# Nanobody variants against a HicA family toxin

The target was a type II toxin-antitoxin system HicA family toxin from Euryarchaeota.

Target sequence: MNRRETYEHLKHNPKNVRFKDLCRAAETFGFRRKGGKGSHTVYVRDGIPDILNFQNVKEKAKPYQVRQLLKIIEHYTLLVDEDAT

Starting nanobody, numbered sequentially along the chain: QVQLVESGGGLVQPGGSLRLSCVASGFTISGNDNLAVGWFRQAPGKEREGLSLIADFGGIYTSYSDSVKGRFTISRDNAKNTVYLQMNSLKPEDTAVYYCVARFWDDDEFYDYWGQGTQVTVSS

All structures and binding outcomes here were predicted by computation, and none was measured in an assay.

## Round 1: R103→N + D106→S + D107→I

What these CDR3 mutations did to predicted binding was weaken it greatly. In the starting binder, R103 formed a salt bridge with target D50, D107 made a backbone hydrogen bond with target K62, and D106 grazed target K62 and Y64. The variant could not be placed reliably on the target. Losing the charge pair was a plausible cause, though the mutations were not separated.

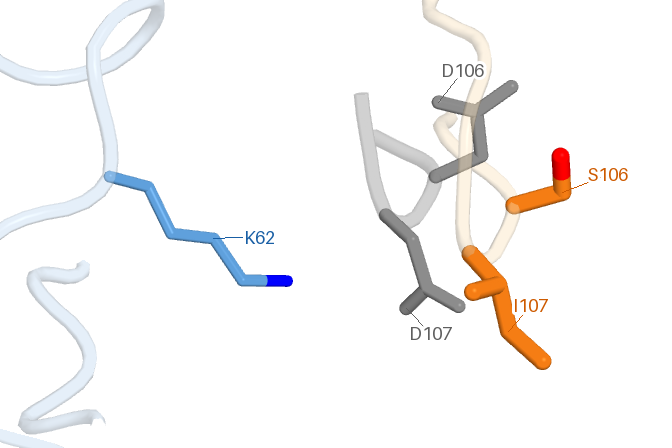
D107→I and D106→S overlaid on the earlier pose near target K62, with old side chains gray, new ones orange and target residues blue. Throughout, dashed lines are the polar contacts of just the one model drawn; the text follows the consensus of the predictions, so the two can differ.

## Round 2: A55→Y + F57→L + E109→L

With these mutations made, recognition of the target was predicted to deteriorate sharply. Binder F57 in CDR2 had rested against target V42, I51 and N53, while A55 lightly touched target I51 and E109 skimmed target Y64. No dependable binding pose emerged. Leucine may have underfilled the phenylalanine's site, or tyrosine may have crowded the space around the alanine.

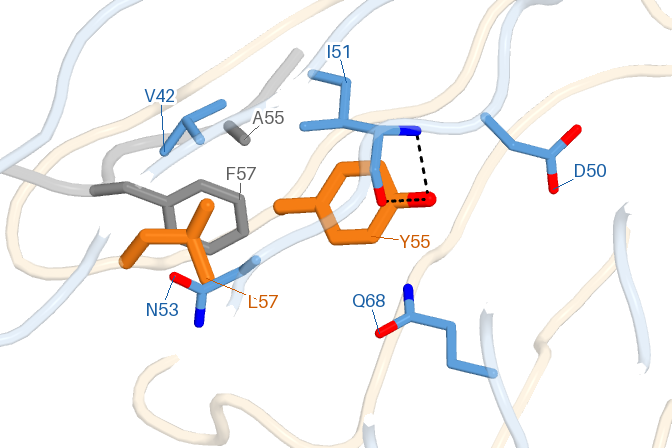
F57→L and A55→Y with target V42, D50, I51, N53 and Q68.

## Round 3: F57→N + T62→P + D106→P

This variant's modelled binding fell far short of the incumbent, still the starting design. Asparagine put a small polar group where binder F57 had covered target V42 and I51. Binder T62 and D106 had made only glancing contacts, but prolines could have distorted their loops. With no trustworthy pose, both explanations remained inferences.

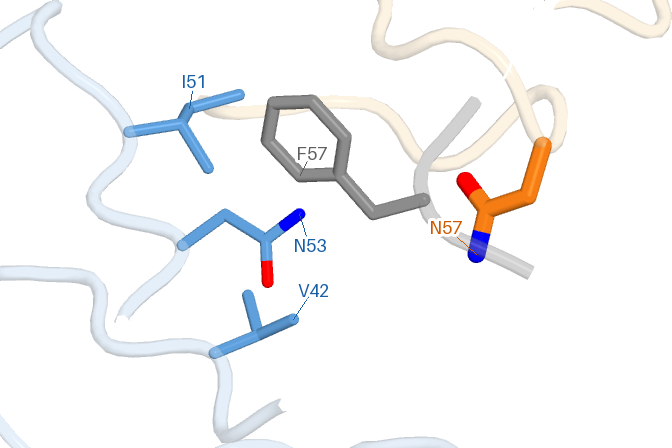
F57→N overlaid on the earlier pose beside target V42, I51 and N53.

## Round 4: L53→F + Y61→T + D108→M

The outcome was a large predicted stabilization of the complex, and the variant became the incumbent. Binder F53 packed against target P49 and I51, which leucine had only brushed. T61 gave up the tyrosine's packing on target K34, V42 and I51, and M108, like the aspartate before it, scarcely reached target Y64. Elsewhere, binder W105 gained contact with target N53, and binder S63 lost its packing on target I51.

These contacts did not readily explain so large a gain. Less bulk at 61 or the loss of charge at 108 may have let the binder seat better.

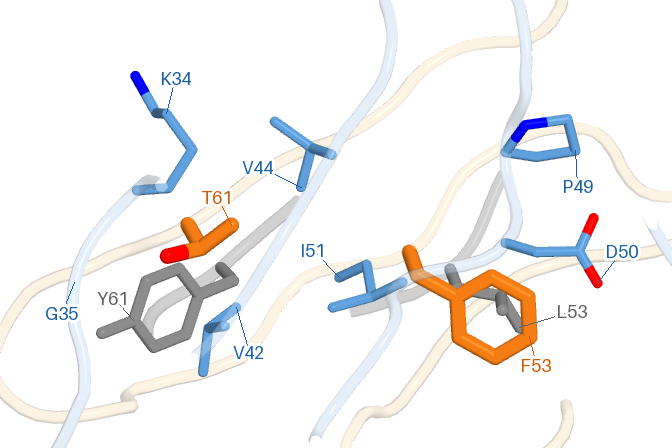
Y61→T and L53→F with target K34, V42, V44, P49, D50 and I51.

## Round 5: F57→G + W105→I + M108→Q

In this round, the mutations rendered the modelled binder far less sticky toward the target. G57 barely reached target V42 and N53. Binder W105 had packed on target N53 and Y64 and hydrogen-bonded to Q68, whereas isoleucine kept only the Y64 contact. Q108 gained a backbone hydrogen bond with target R67, but binder D107 lost its own with target K62. Removing the aromatic rings probably outweighed new packing by binder T61 and S63 on target I51.

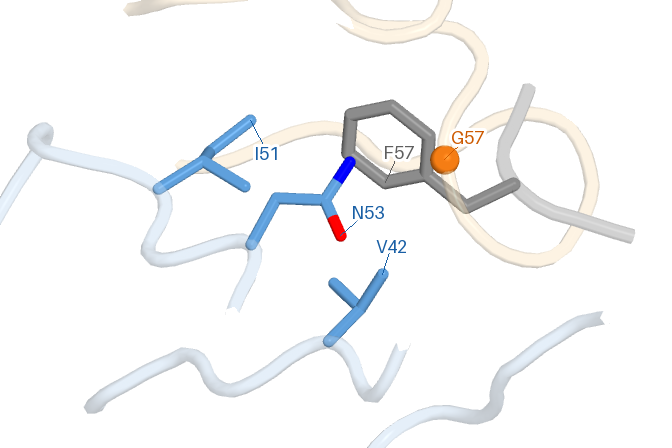
F57→G with target V42, I51 and N53.

## Round 6: D106→Y

What D106→Y did to predicted binding was strengthen it, and the mutation was carried forward. Both residues made a backbone hydrogen bond with Y64, in a target helix, so the contacts did not account for the gain. A neutral aromatic side chain may have been easier than a carboxylate to shield from water there.

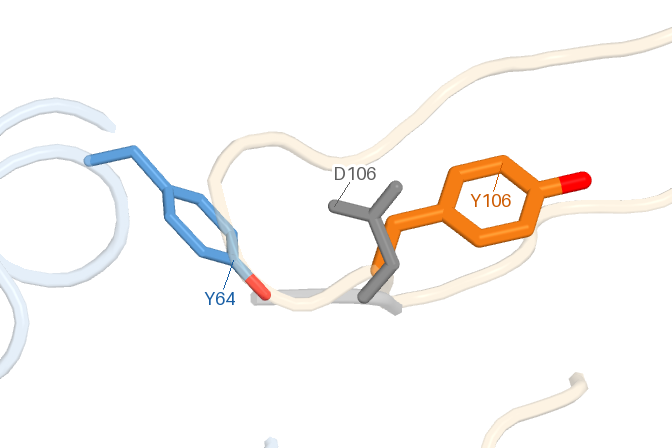
D106→Y with target Y64.

## Round 7: F53→L + E109→G + F110→L

Once these mutations were made, computed recognition improved, giving a new incumbent. Binder position 53 returned to leucine, which packed on target I51 but no longer on P49, and binder S63 regained its contact with target I51. G109 stayed marginal to target Y64, and L110 lay against target Y64 and Q68 as phenylalanine had. Shedding another CDR3 acid or fitting a smaller group against the helix might have helped, but neither was tested alone.

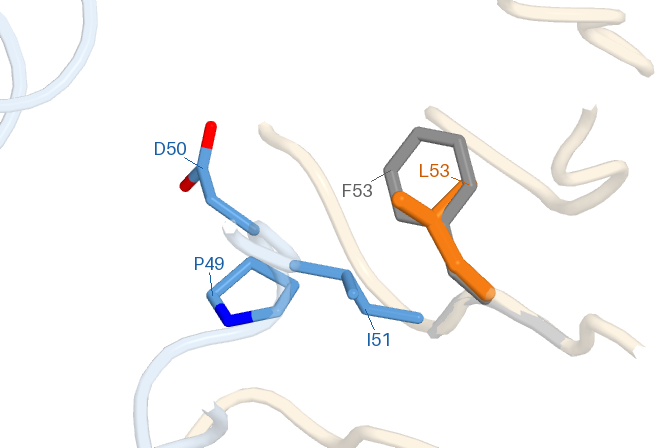
F53→L with target P49, D50 and I51.

## Round 8: L53→Y

The L53→Y variant's predicted binding roughly paralleled that of the incumbent, which was retained. Tyrosine spread across target P49, D50 and I51, where leucine had packed only on I51, but binder S63 lost its contact with that isoleucine. The ring appeared to trade contacts with a neighbour for no net benefit.

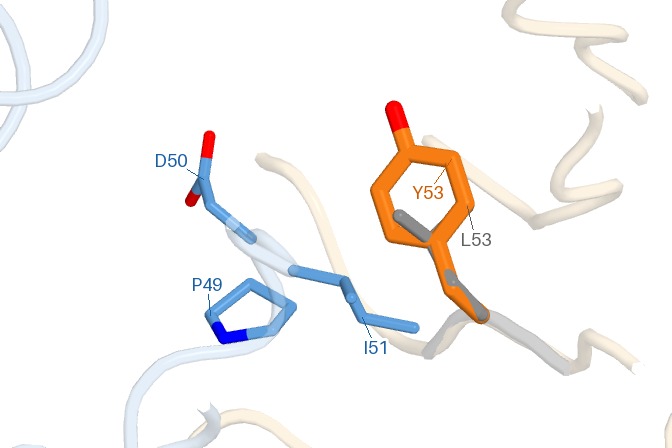
L53→Y with target P49, D50 and I51.

## Round 9: F57→Y

The outcome of F57→Y was a less stable predicted complex. Tyrosine kept the packing on target V42 and N53 but lost that on I51. Since the only difference was a hydroxyl, the polar tip probably shifted the ring within this largely hydrophobic site.

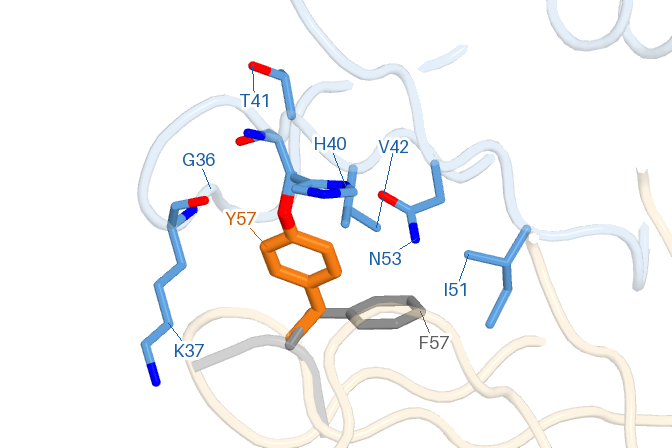
F57→Y with target G36, K37, H40, T41, V42, I51 and N53.

## Round 10: Y106→D + M108→D + L110→F

These reversions to starting residues left the binder far less sticky in the prediction. D106 kept the backbone hydrogen bond with target Y64, and D108 only skimmed target K62 and Y64. F110 merely brushed target Q68, where leucine had packed on both Y64 and Q68. Farther away, binder D33 lost its backbone hydrogen bond with target N53, binder F57 lost its packing on that same residue, and binder S63 came off target I51. The spread of losses suggested that this more acidic CDR3 changed how the whole binder sat.

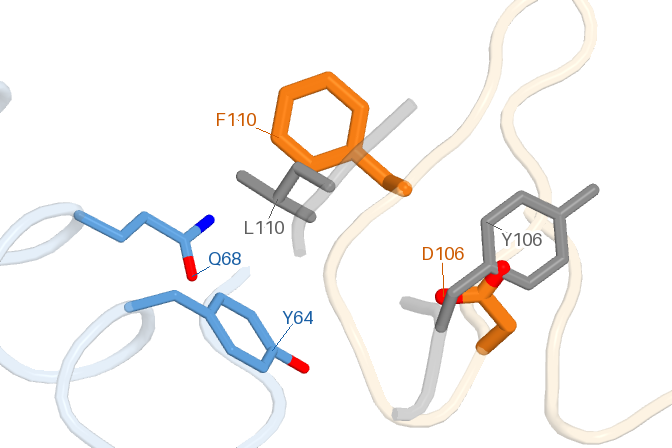
L110→F and Y106→D with target Y64 and Q68.

## Round 11: L53→D + G58→I + L110→F

The effect on predicted binding was to weaken it severely, and no credible pose was found. Aspartate placed a charge where binder L53 had met hydrophobic target I51. Isoleucine added a branched side chain where G58 had passed close to target K37, and phenylalanine enlarged the group facing target Y64 and Q68. Any of these could have contributed.

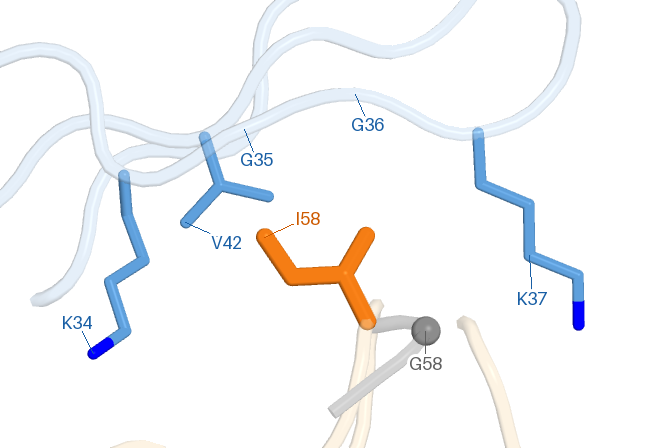
G58→I with target K34, G35, G36, K37 and V42.

## Round 12: N34→S + M108→K + G109→F

With these mutations, recognition was expected to deteriorate greatly. Binder N34 in CDR1 had only grazed target H40 and N53, as M108 and G109 had target Y64. Such light contacts did not explain why the variant lacked a reliable pose. Lysine may have been repelled by nearby target K62 and R67, or phenylalanine may have reshaped CDR3.

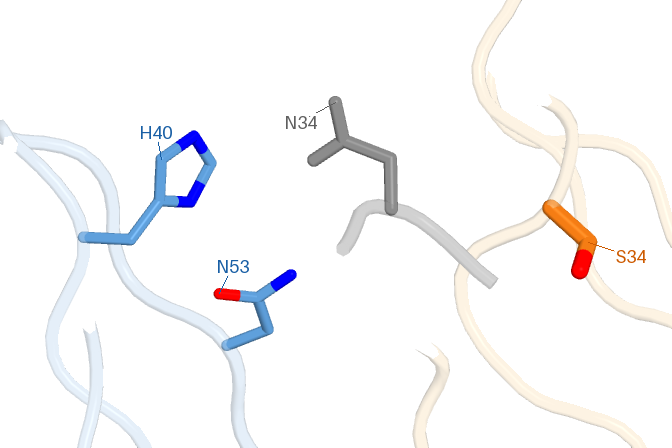
N34→S overlaid on the earlier pose near target H40 and N53.

## Round 13: T61→V + R103→Y + W105→L

This variant's computed binding underperformed the incumbent by a wide margin, and its placement was uncertain. Tyrosine could not replace the salt bridge from binder R103 to target D50. Leucine lacked both the broad ring that W105 had laid against target I51, N53 and Y64 and a donor for the hydrogen bond to Q68. These seemed likelier causes than the size-preserving change at lightly engaged T61.

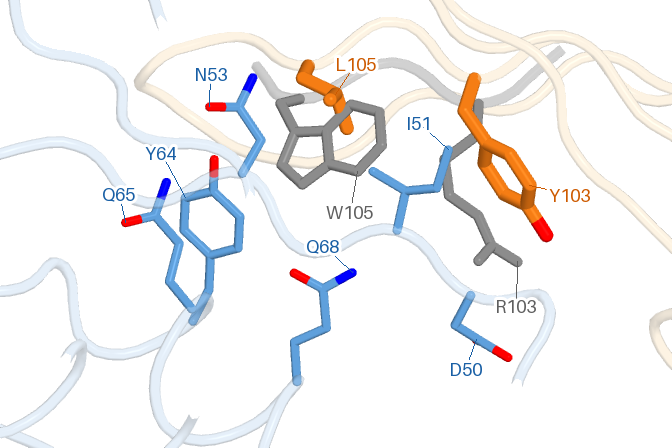
W105→L and R103→Y with target D50, I51, N53, Y64, Q65 and Q68.

## Round 14: F57→R + G109→S + L110→F

The predicted outcome was a strongly destabilized complex, with no convincing pose. Arginine brought a flexible, charged side chain to the site where binder F57 had covered target V42 and I51, probably a poor match. The CDR3 mutations near target Y64 may have added to the loss.

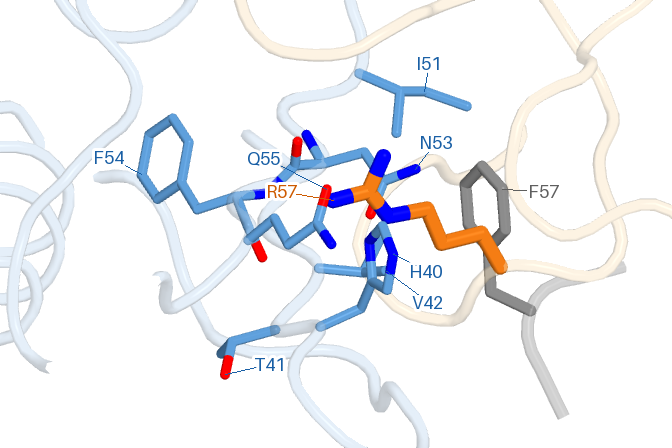
F57→R overlaid on the earlier pose near target H40, V42, I51, N53 and Q55.

## Round 15: F57→T + R103→Y + W105→Q

Here the mutations made the binder far less sticky in the model, and it could not be positioned with confidence. Together they removed the ring on target V42 and I51, the charge paired with target D50, and the indole spanning target I51, N53 and Y64. Glutamine could in principle hydrogen-bond to target Q68, but it offered little of tryptophan's packing surface.

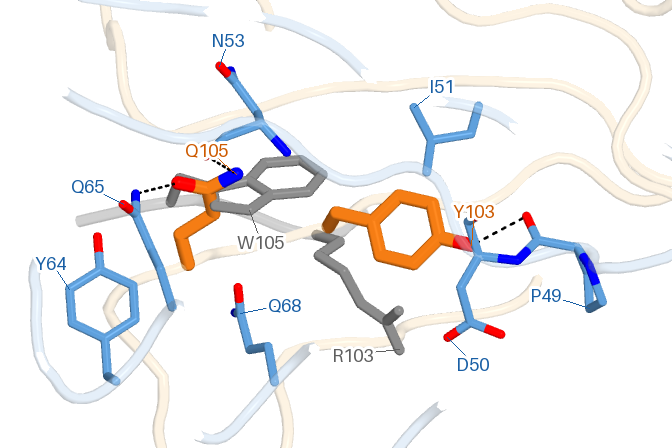
W105→Q and R103→Y with target P49, D50, I51, N53, Y64, Q65 and Q68.

## Round 16: F57→L + G109→E + L110→F

What these mutations did to predicted binding was weaken it greatly. L57 packed only on target V42, giving up I51 and N53. E109 and F110 kept their predecessors' contacts, yet binder W105 lost its packing on target Y64 and its hydrogen bond to Q68. Binder D33 also lost its bond with target N53, and new packing of binder T61 on target K34 evidently did not compensate. A smaller residue at 57, the altered CDR3, or both may have loosened the fit.

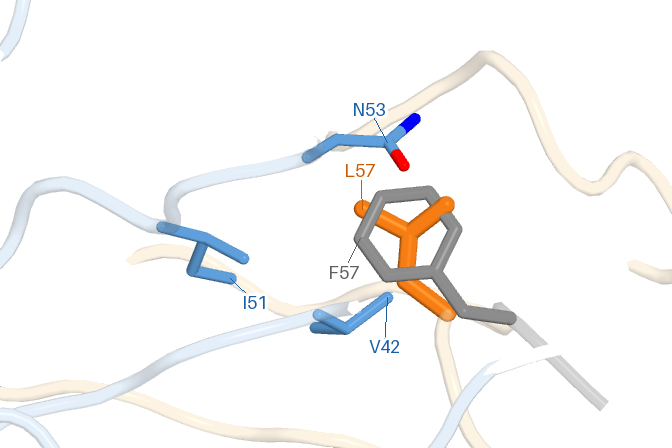
F57→L with target V42, I51 and N53.

## The final design

The best design was the incumbent from round 7, predicted to bind far better than the start and with a confidently modelled interface. It carried Y61→T + D106→Y + D108→M + E109→G + F110→L.

Final sequence: QVQLVESGGGLVQPGGSLRLSCVASGFTISGNDNLAVGWFRQAPGKEREGLSLIADFGGITTSYSDSVKGRFTISRDNAKNTVYLQMNSLKPEDTAVYYCVARFWYDMGLYDYWGQGTQVTVSS

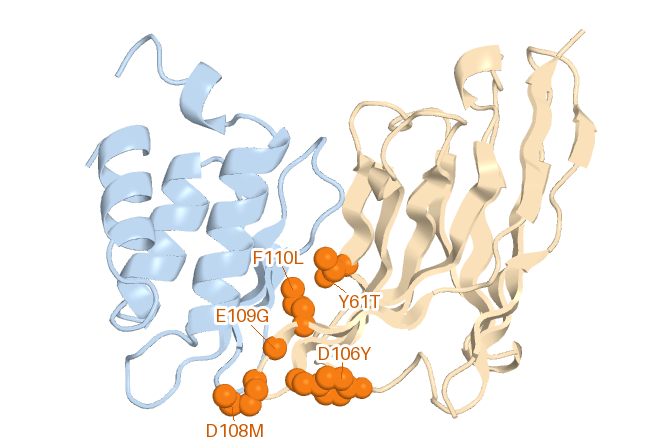
The whole final complex, with the target pale blue, the binder pale orange and side chains that differ from the start as orange spheres.

## What this target wanted from a binder

The predictions favored hydrophobic cover for target V42 and I51, with phenylalanine at binder position 57, where even tyrosine did worse. Leucine and tyrosine served about equally at 53. In CDR3, the best design paired R103 with target D50 and D107 with target K62, while W105 reached from target I51 and N53 to helical Y64 and Q68. These CDR3 residues were replaced only in combinations, so their individual importance was inferred. Binder framework residues 63 to 66 and K69, never mutated, held the target's D46 to P49 loop through packing, backbone hydrogen bonds and a salt bridge.

Around target Y64, the predictions favored uncharged binder residues: tyrosine at 106, supported by a single mutation, and M108, G109 and L110, which like T61 were supported only in groups. They disfavored variants that made 57 smaller or more polar, removed R103 or W105, put a charge at 53 or 108, or restored CDR3 acids together with F110.